# Mutating a minibinder against 2-amino-4-hydroxy-6-hydroxymethyldihydropteridine pyrophosphokinase

The target is 2-amino-4-hydroxy-6-hydroxymethyldihydropteridine pyrophosphokinase from Pseudomonadota.

Target sequence: MTETLLAAIGIGANLDGPARQVRNALAALNAMPYSRLIAASSLYGNPPMGPSDQPDYINAVALVETRLRANSLLTELQTVEFRQGRRRGGLRWGARTVDLDLLCYGTHVINTARLTVPHPGIGERAFVVLPLREIAPALEIPGLGPVAQLAARFDASTLVPVDGR

Starting binder: QEFPEPEMSEEEYEEKARLFEELYEQFKENLEASGNKNYKEILKQFFKLMDANGIDLNESKEELEEEFKEMEEDDGSDPRSVMFYYFIYN

Co-folded model of the target and the binder:
Amino acid sequence: MTETLLAAIGIGANLDGPARQVRNALAALNAMPYSRLIAASSLYGNPPMGPSDQPDYINAVALVETRLRANSLLTELQTVEFRQGRRRGGLRWGARTVDLDLLCYGTHVINTARLTVPHPGIGERAFVVLPLREIAPALEIPGLGPVAQLAARFDASTLVPVDGR
Amino acid sequence: QEFPEPEMSEEEYEEKARLFEELYEQFKENLEASGNKNYKEILKQFFKLMDANGIDLNESKEELEEEFKEMEEDDGSDPRSVMFYYFIYN
């Protein structure tokens, strides 16, 4: 029996109503077995870079309390990606409308062929660190330190909150 | 909206999840050895493994076969999440 711990999940979407896809993924995270959603950041969009006035993709992070082993949690995240991308009976493999990344799994450091935790991209991604600061500024990331300190390295103007209501 | 509860205990879930991990690695090795051209045969082996573990997919077999047909056309896709879903939740 696995002890309860806190996992941080990165969420991104860029297809078929990205904000709706992120909100749907948050609900799905709360429905995973032996898990519950504790906190979710605001939704953040990239500033427009092309002719579109709307963000190309939306990011958020979530904190999930879970009793699942890390491999089981990863597979459940992948199952959410699969199910959320499903359209009628014709769903294609690997076709998904949301990406879910396991960022942290308690204080564990895991380096296997299947799973690297803390996620190797955390320290370089404003779209992970800034939303994570919103909900967990004191969280210690093994090898990187507290989120608040890490976030100070990023320019917050690179992300725009999507309607905070 | 109420979230569904698993029909099995937490210990049973983790035992099945560990079994899936082992079987999926064997499936990947067989897929690599076959050259990725016999997904239909690999799927039949998956059905046999699920039957041996008490998992009945009768209602979902056609849907999973259709998904594997699309895999052959979209070469390189990883079927882990699809197989896990039917292994655990069906």

All structures and effects on binding here are computational predictions, not measurements.

## E21D, M71H and Y85D

The starting binder, the current lead, has no reliable placement on the target, so its E21, M71 and Y85 have no assignable partners. Predicted affinity: little departure from the current lead, which is kept.

Binder H71 packs against target R92 and W93, hydrogen-bonding to the latter. D85 meets target T79 and forms a salt bridge with R83, while D21 grazes target N71. These plausible contacts bring no evident advantage.

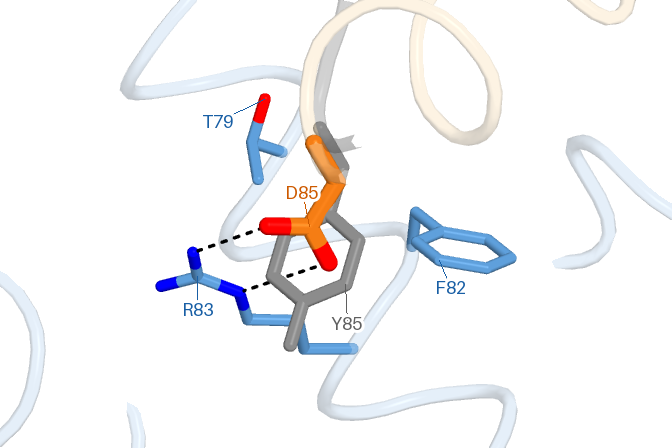
Y85D beside target T79, F82 and R83, with the old side chain gray, the new one orange and target residues blue. Only one of the repeated predictions is pictured each time, with dashes for its possible hydrogen bonds; only those that persist from model to model count as bonds in the text.

## E67M and S81M

Binder E67 in helix 3 and S81 in helix 4 likewise lack defined partners. In terms of predicted binding, the methionines leave the variant about on par with the current lead, and neither is retained.

M67 lies against target F82, R86 and W93, and M81 against target T75, Q78 and F82. Flexible nonpolar packing here seems insufficient by itself.

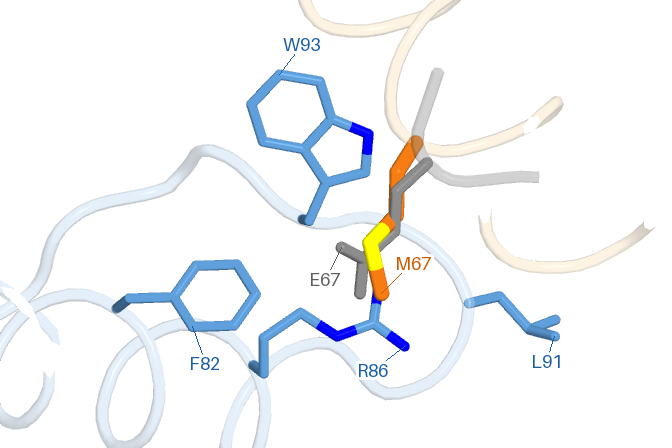
E67M with target F82, R86, L91 and W93.

## E67R and F84Y

These mutations reverse a charge in helix 3 and add a hydroxyl in helix 4, both at sites without established contacts. The binder carrying them is expected to roughly match the current lead, which stands. It too finds no dependable placement, leaving no contacts to interpret.

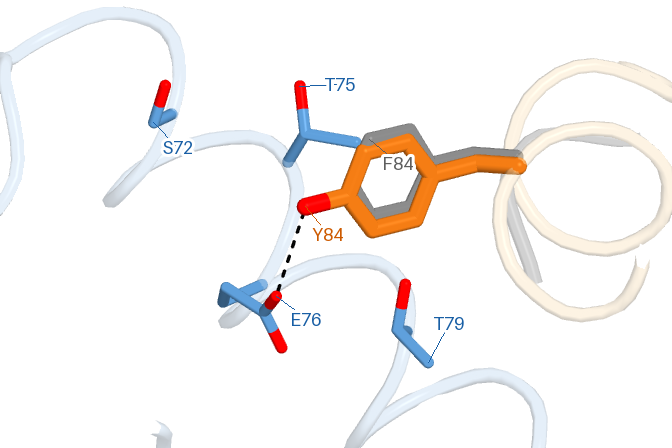
F84Y with target S72, T75, E76 and T79.

## E5K, M71Y and F84W

Binder loop residues E5 and M71 change along with F84, none having a known partner. Predicted affinity: an improvement over the current lead, which this variant replaces.

K5 rests on target Y34, while Y71 makes no lasting contact. W84 packs against target T75 and hydrogen-bonds to E76. Its indole offers a donor that phenylalanine lacks and may help settle the binder, though its contribution is not isolated.

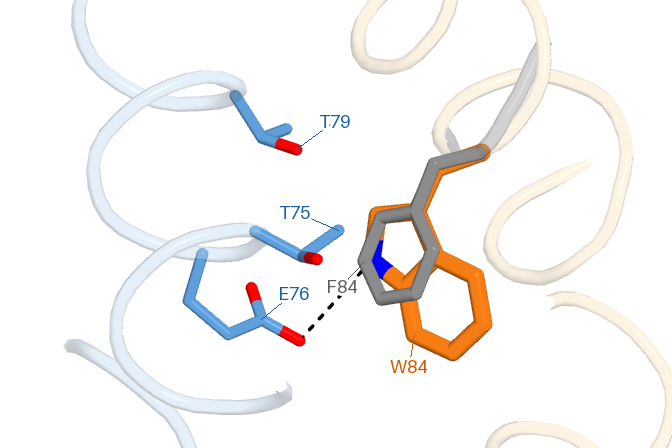
F84W with target T75, E76 and T79.

## Q1F and P6V

In the binder's N-terminal loop, Q1 has no stable partner and P6 lies against target P33 and Y34. In terms of predicted binding, the mutations make the binder far superior to the current lead, and both are carried forward.

The binder shifts, and F1 settles against target T79, V80, R83 and Q84, while V6 keeps the proline's partners. Binder F3 gains target M32, P33 and E76, although packing on target M1 and between binder Y85 and target F82 is lost. The two phenyl rings probably anchor the loop, perhaps helped by the backbone freedom that removing proline allows.

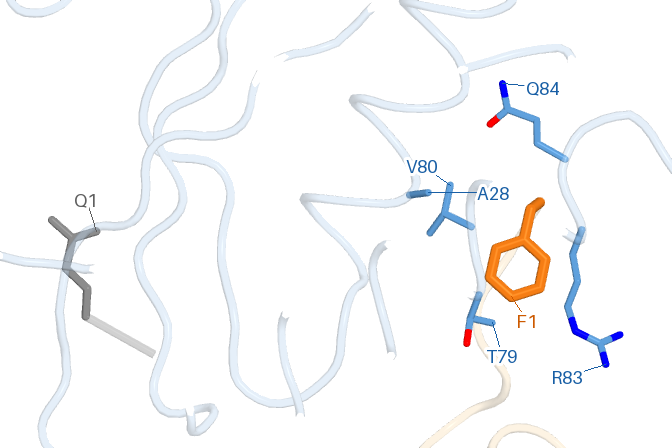
Q1F with target T79, V80, R83 and Q84, the old binder overlaid on the new pose.

## E14T and V82M

Binder E14 in helix 1 brushes target R69, and V82 in helix 4 contacts target F82. The binder with these mutations is predicted to underperform the current lead and is dropped.

T14 skims target M1, and M82 still meets target F82. The binder moves, however: its F1 leaves target T79 and V80, and its F3 leaves target M32 for T79 and R83. That rearrangement may explain the cost.

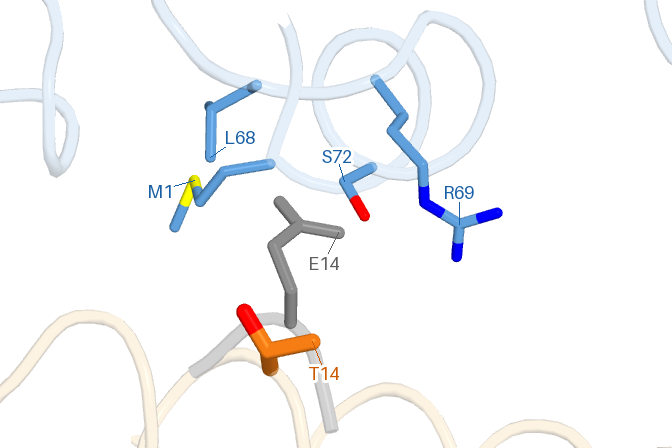
E14T with target M1, L68, R69 and S72.

## S9L and E70R

Both sites lie in binder loops: S9 makes a backbone hydrogen bond to target Y34, and E70 a salt bridge with target R86. Predicted affinity: a steep decline from the current lead, which stays.

Both interactions disappear, as does the bridge from binder E67 to target R83. L9 scarcely reaches target Y34, and R70 only skirts target R86 and L91. A positive charge probably suits this arginine-rich patch poorly, though the lost hydrogen bond may also matter.

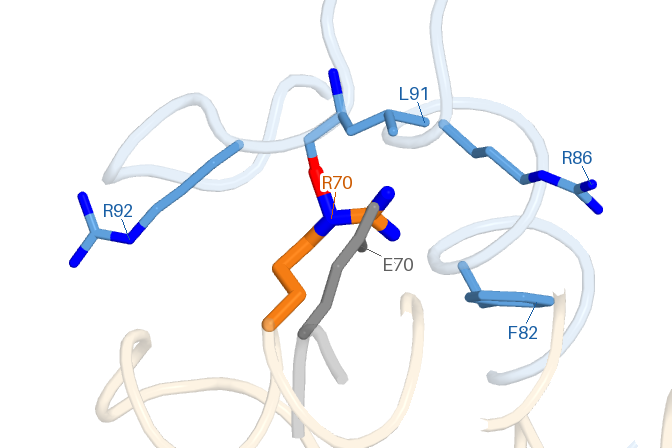
E70R with target F82, R86, L91 and R92.

## V82I and Y85L

In helix 4, V82 touches target F82 and Y85 touches target R83. In terms of modelled binding, this pair makes the binder far inferior to the current lead and is discarded.

I82 keeps its partner, and L85 reaches target T79, F82 and R83. Yet binder F1 loses target T79 and V80, and F3 loses target M32. The new helix packing apparently comes at the loop's expense.

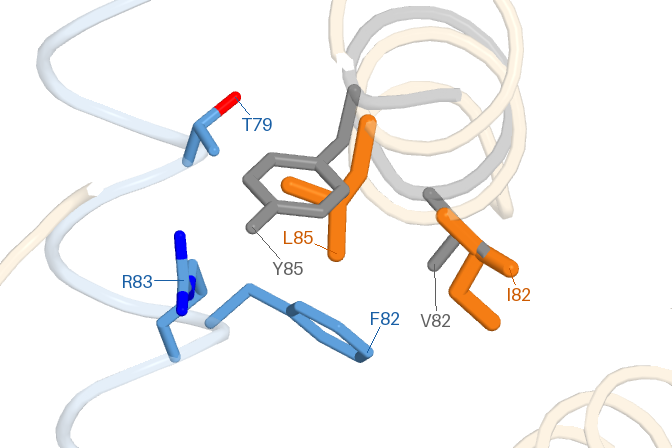
Y85L and V82I with target T79, F82 and R83.

## E21R, R80L and Y89H

Binder E21 in helix 1 forms a salt bridge with target R114. In helix 4, R80 lies against target T75 and the like-charged R114, while Y89 contacts target P33 and hydrogen-bonds to E76. The mutated binder is computed to fall far short of the current lead, which remains.

The pose changes. H89 preserves the hydrogen bond, but R21 and L80 make only glancing contacts, and binder F1 loses target T79, V80 and R83. Any relief of repulsion at position 80 seems outweighed by the lost bridge and packing.

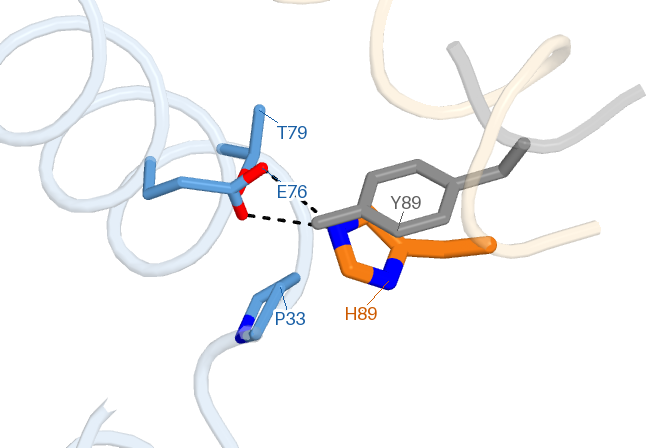
Y89H with target P33, E76 and T79, the old binder overlaid on the new pose.

## F1Q, S81L and V82M

Binder F1 covers target T79, V80, R83 and Q84, while S81 and V82 meet target Q78 and F82, respectively. Predicted affinity: a large drop from the current lead, so nothing is adopted.

L81 keeps target Q78 and M82 adds target W93, but the binder shifts and Q1 merely grazes target R83. Binder F3 also loses target M32, P33 and E76, suggesting that its seating depends on the ring at position 1.

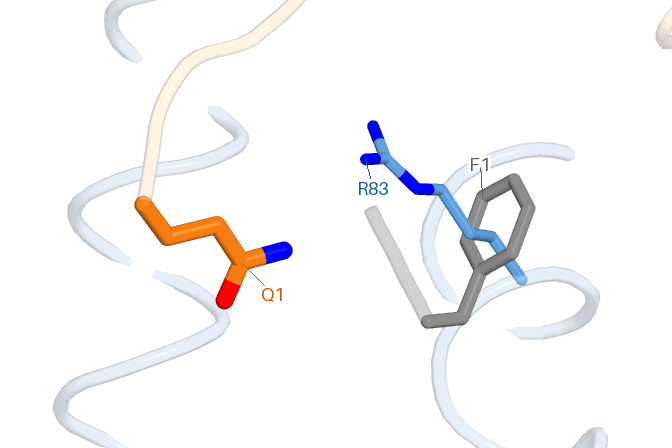
F1Q with target R83, the old binder overlaid on the new pose.

## E10D and E21A

In helix 1, E10 packs against target Y34 and R67, with a backbone hydrogen bond to the first and a salt bridge to the second. E21 pairs with target R114. For binding, the mutations are predicted to leave the variant much weaker than the current lead, which holds.

D10 keeps the salt bridge but trades target Y34 for M1, and A21 has no persistent contact. Binder V6 loses target P33 and Y34. Glutamate's reach at position 10, its charge at 21, or both probably matter.

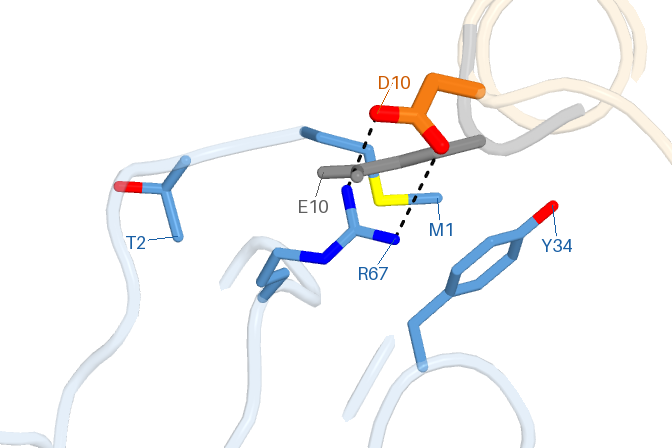
E10D with target M1, T2, Y34 and R67.

## F1E and Y13F

Binder F1 occupies the patch around target V80. Y13 in helix 1 contacts target P33, Y34 and L68 and hydrogen-bonds to E76. The binder with both mutations is expected to trail the current lead badly and is set aside.

E1 finds no steady partner, and binder F3 slides toward target Y34 and S35. F13 retains its packing but cannot form the hydrogen bond. Losing either the terminal ring or the hydroxyl could be responsible.

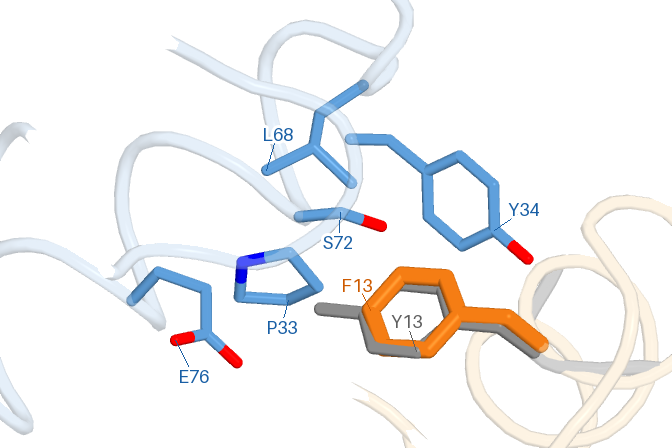
Y13F with target P33, Y34, L68 and E76.

## F1N and Y86H

Binder F1 sits on the target surface from T79 to Q84, whereas Y86 in helix 4 only brushes target R83. Predicted affinity: a sharp decline from the current lead, which is retained.

In a shifted pose, N1 and H86 make marginal contact with target R36 and R86, respectively. Binder F3 leaves target A28, M32 and P33. A polar first residue again appears unable to hold the loop.

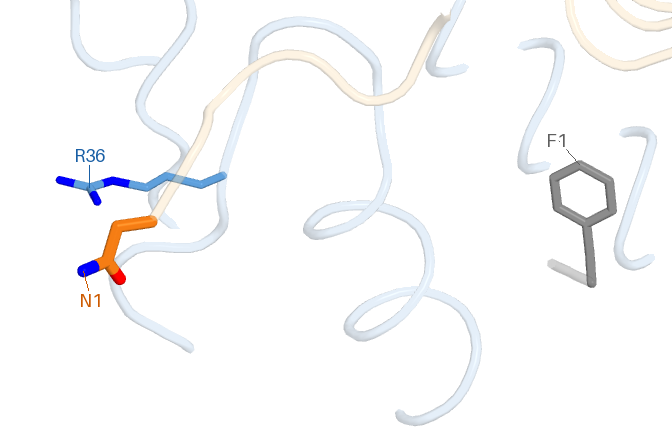
F1N with target R36, the old binder overlaid on the new pose.

## F1W, R80Q and V82I

Binder F1 contacts target T79, V80, R83 and Q84. R80 meets target T75 and R114, and V82 meets target F82. In terms of computed binding, the mutations make the binder inferior to the current lead and are not kept.

W1 holds the same partners except Q84, I82 stays on target F82, and Q80 hardly reaches target R114. Keeping an aromatic ring may explain why the decline is smaller than in variants with a polar first residue. Lost packing at position 80 may contribute to the remaining cost.

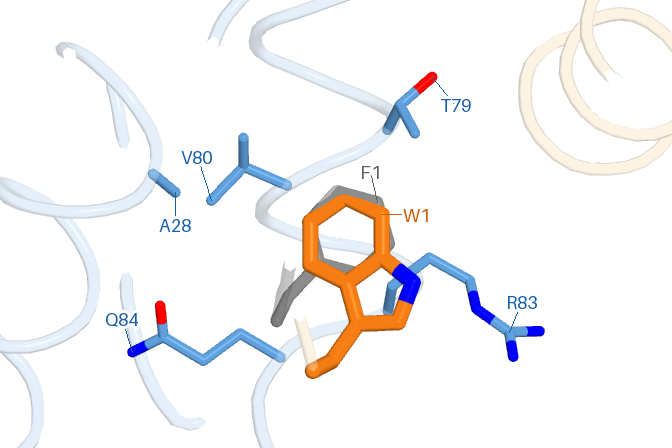
F1W with target T79, V80, R83 and Q84.

## R18L and N38T

Neither binder R18 in helix 1 nor loop residue N38 contacts the target consistently. The binder with these mutations is predicted to outbind the current lead and takes its place.

L18 packs against target R69, while T38 has no stable partner. Farther away, binder F68 and Y71 gain packing on target W93, and E67 gains a backbone hydrogen bond to it. Leucine can plausibly lie along an arginine that would repel another arginine, but neither mutation is tested alone, and the local contacts do not explain the distant gains.

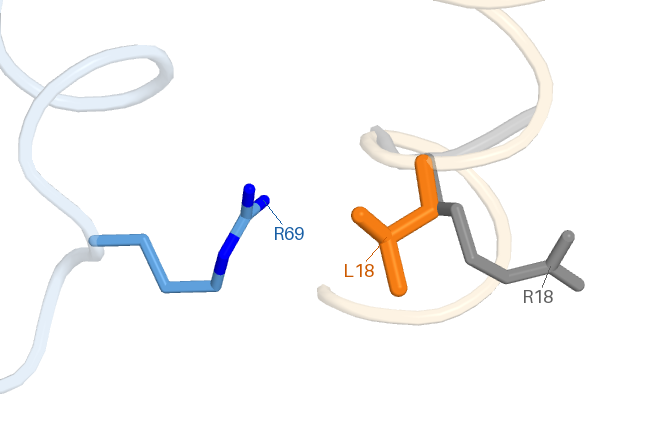
R18L with target R69.

## What the target wants from a binder

The best design combines Q1F, E5K, P6V, R18L, N38T, M71Y and F84W. It has a confidently modelled interface and is predicted to bind far better than the starting binder.

Final binder: FEFPKVEMSEEEYEEKALLFEELYEQFKENLEASGNKTYKEILKQFFKLMDANGIDLNESKEELEEEFKEYEEDDGSDPRSVMWYYFIYN

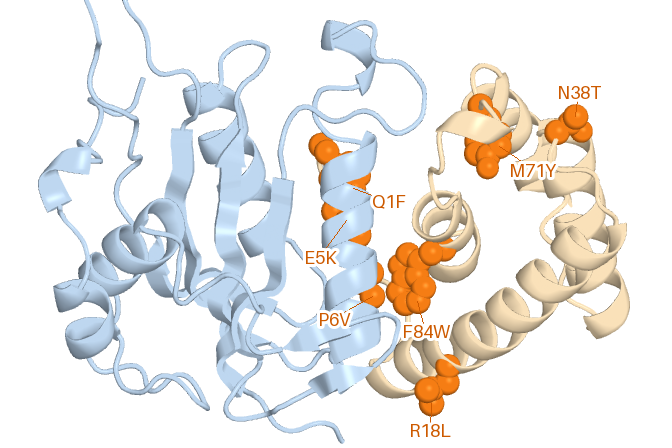
The final complex, with the target pale blue, the binder pale orange and side chains that differ from the start as orange spheres.

The predictions favor an aromatic N-terminal anchor, with binder F1 on target T79, V80, R83 and Q84, and binder F3 on target A28, M32 and P33. Around target E76, they favor rings that can donate hydrogen bonds, supplied by binder Y13, W84 and Y89. Binder V82 and Y85 pack along the target helix bearing F82 and R83, while binder F68 and Y71 cover target W93.

Near the target's arginines, acidic or nonpolar partners are generally favored. In the final model, binder E10, E21, E67 and E72 pair with target R67, R69, R83 and R92, respectively, and binder L18 adds packing on R69. Binder R80 is an exception, as no variant replacing it improves predicted binding.

The predictions disfavor variants with a polar residue at binder position 1, arginine at 21 or 70, a shorter acid at 10 or no hydroxyl at 13. Because the mutations come in groups, each preference is an inference. The recurring caution is to avoid local changes that unseat binder F1 and F3, even when they add contacts of their own.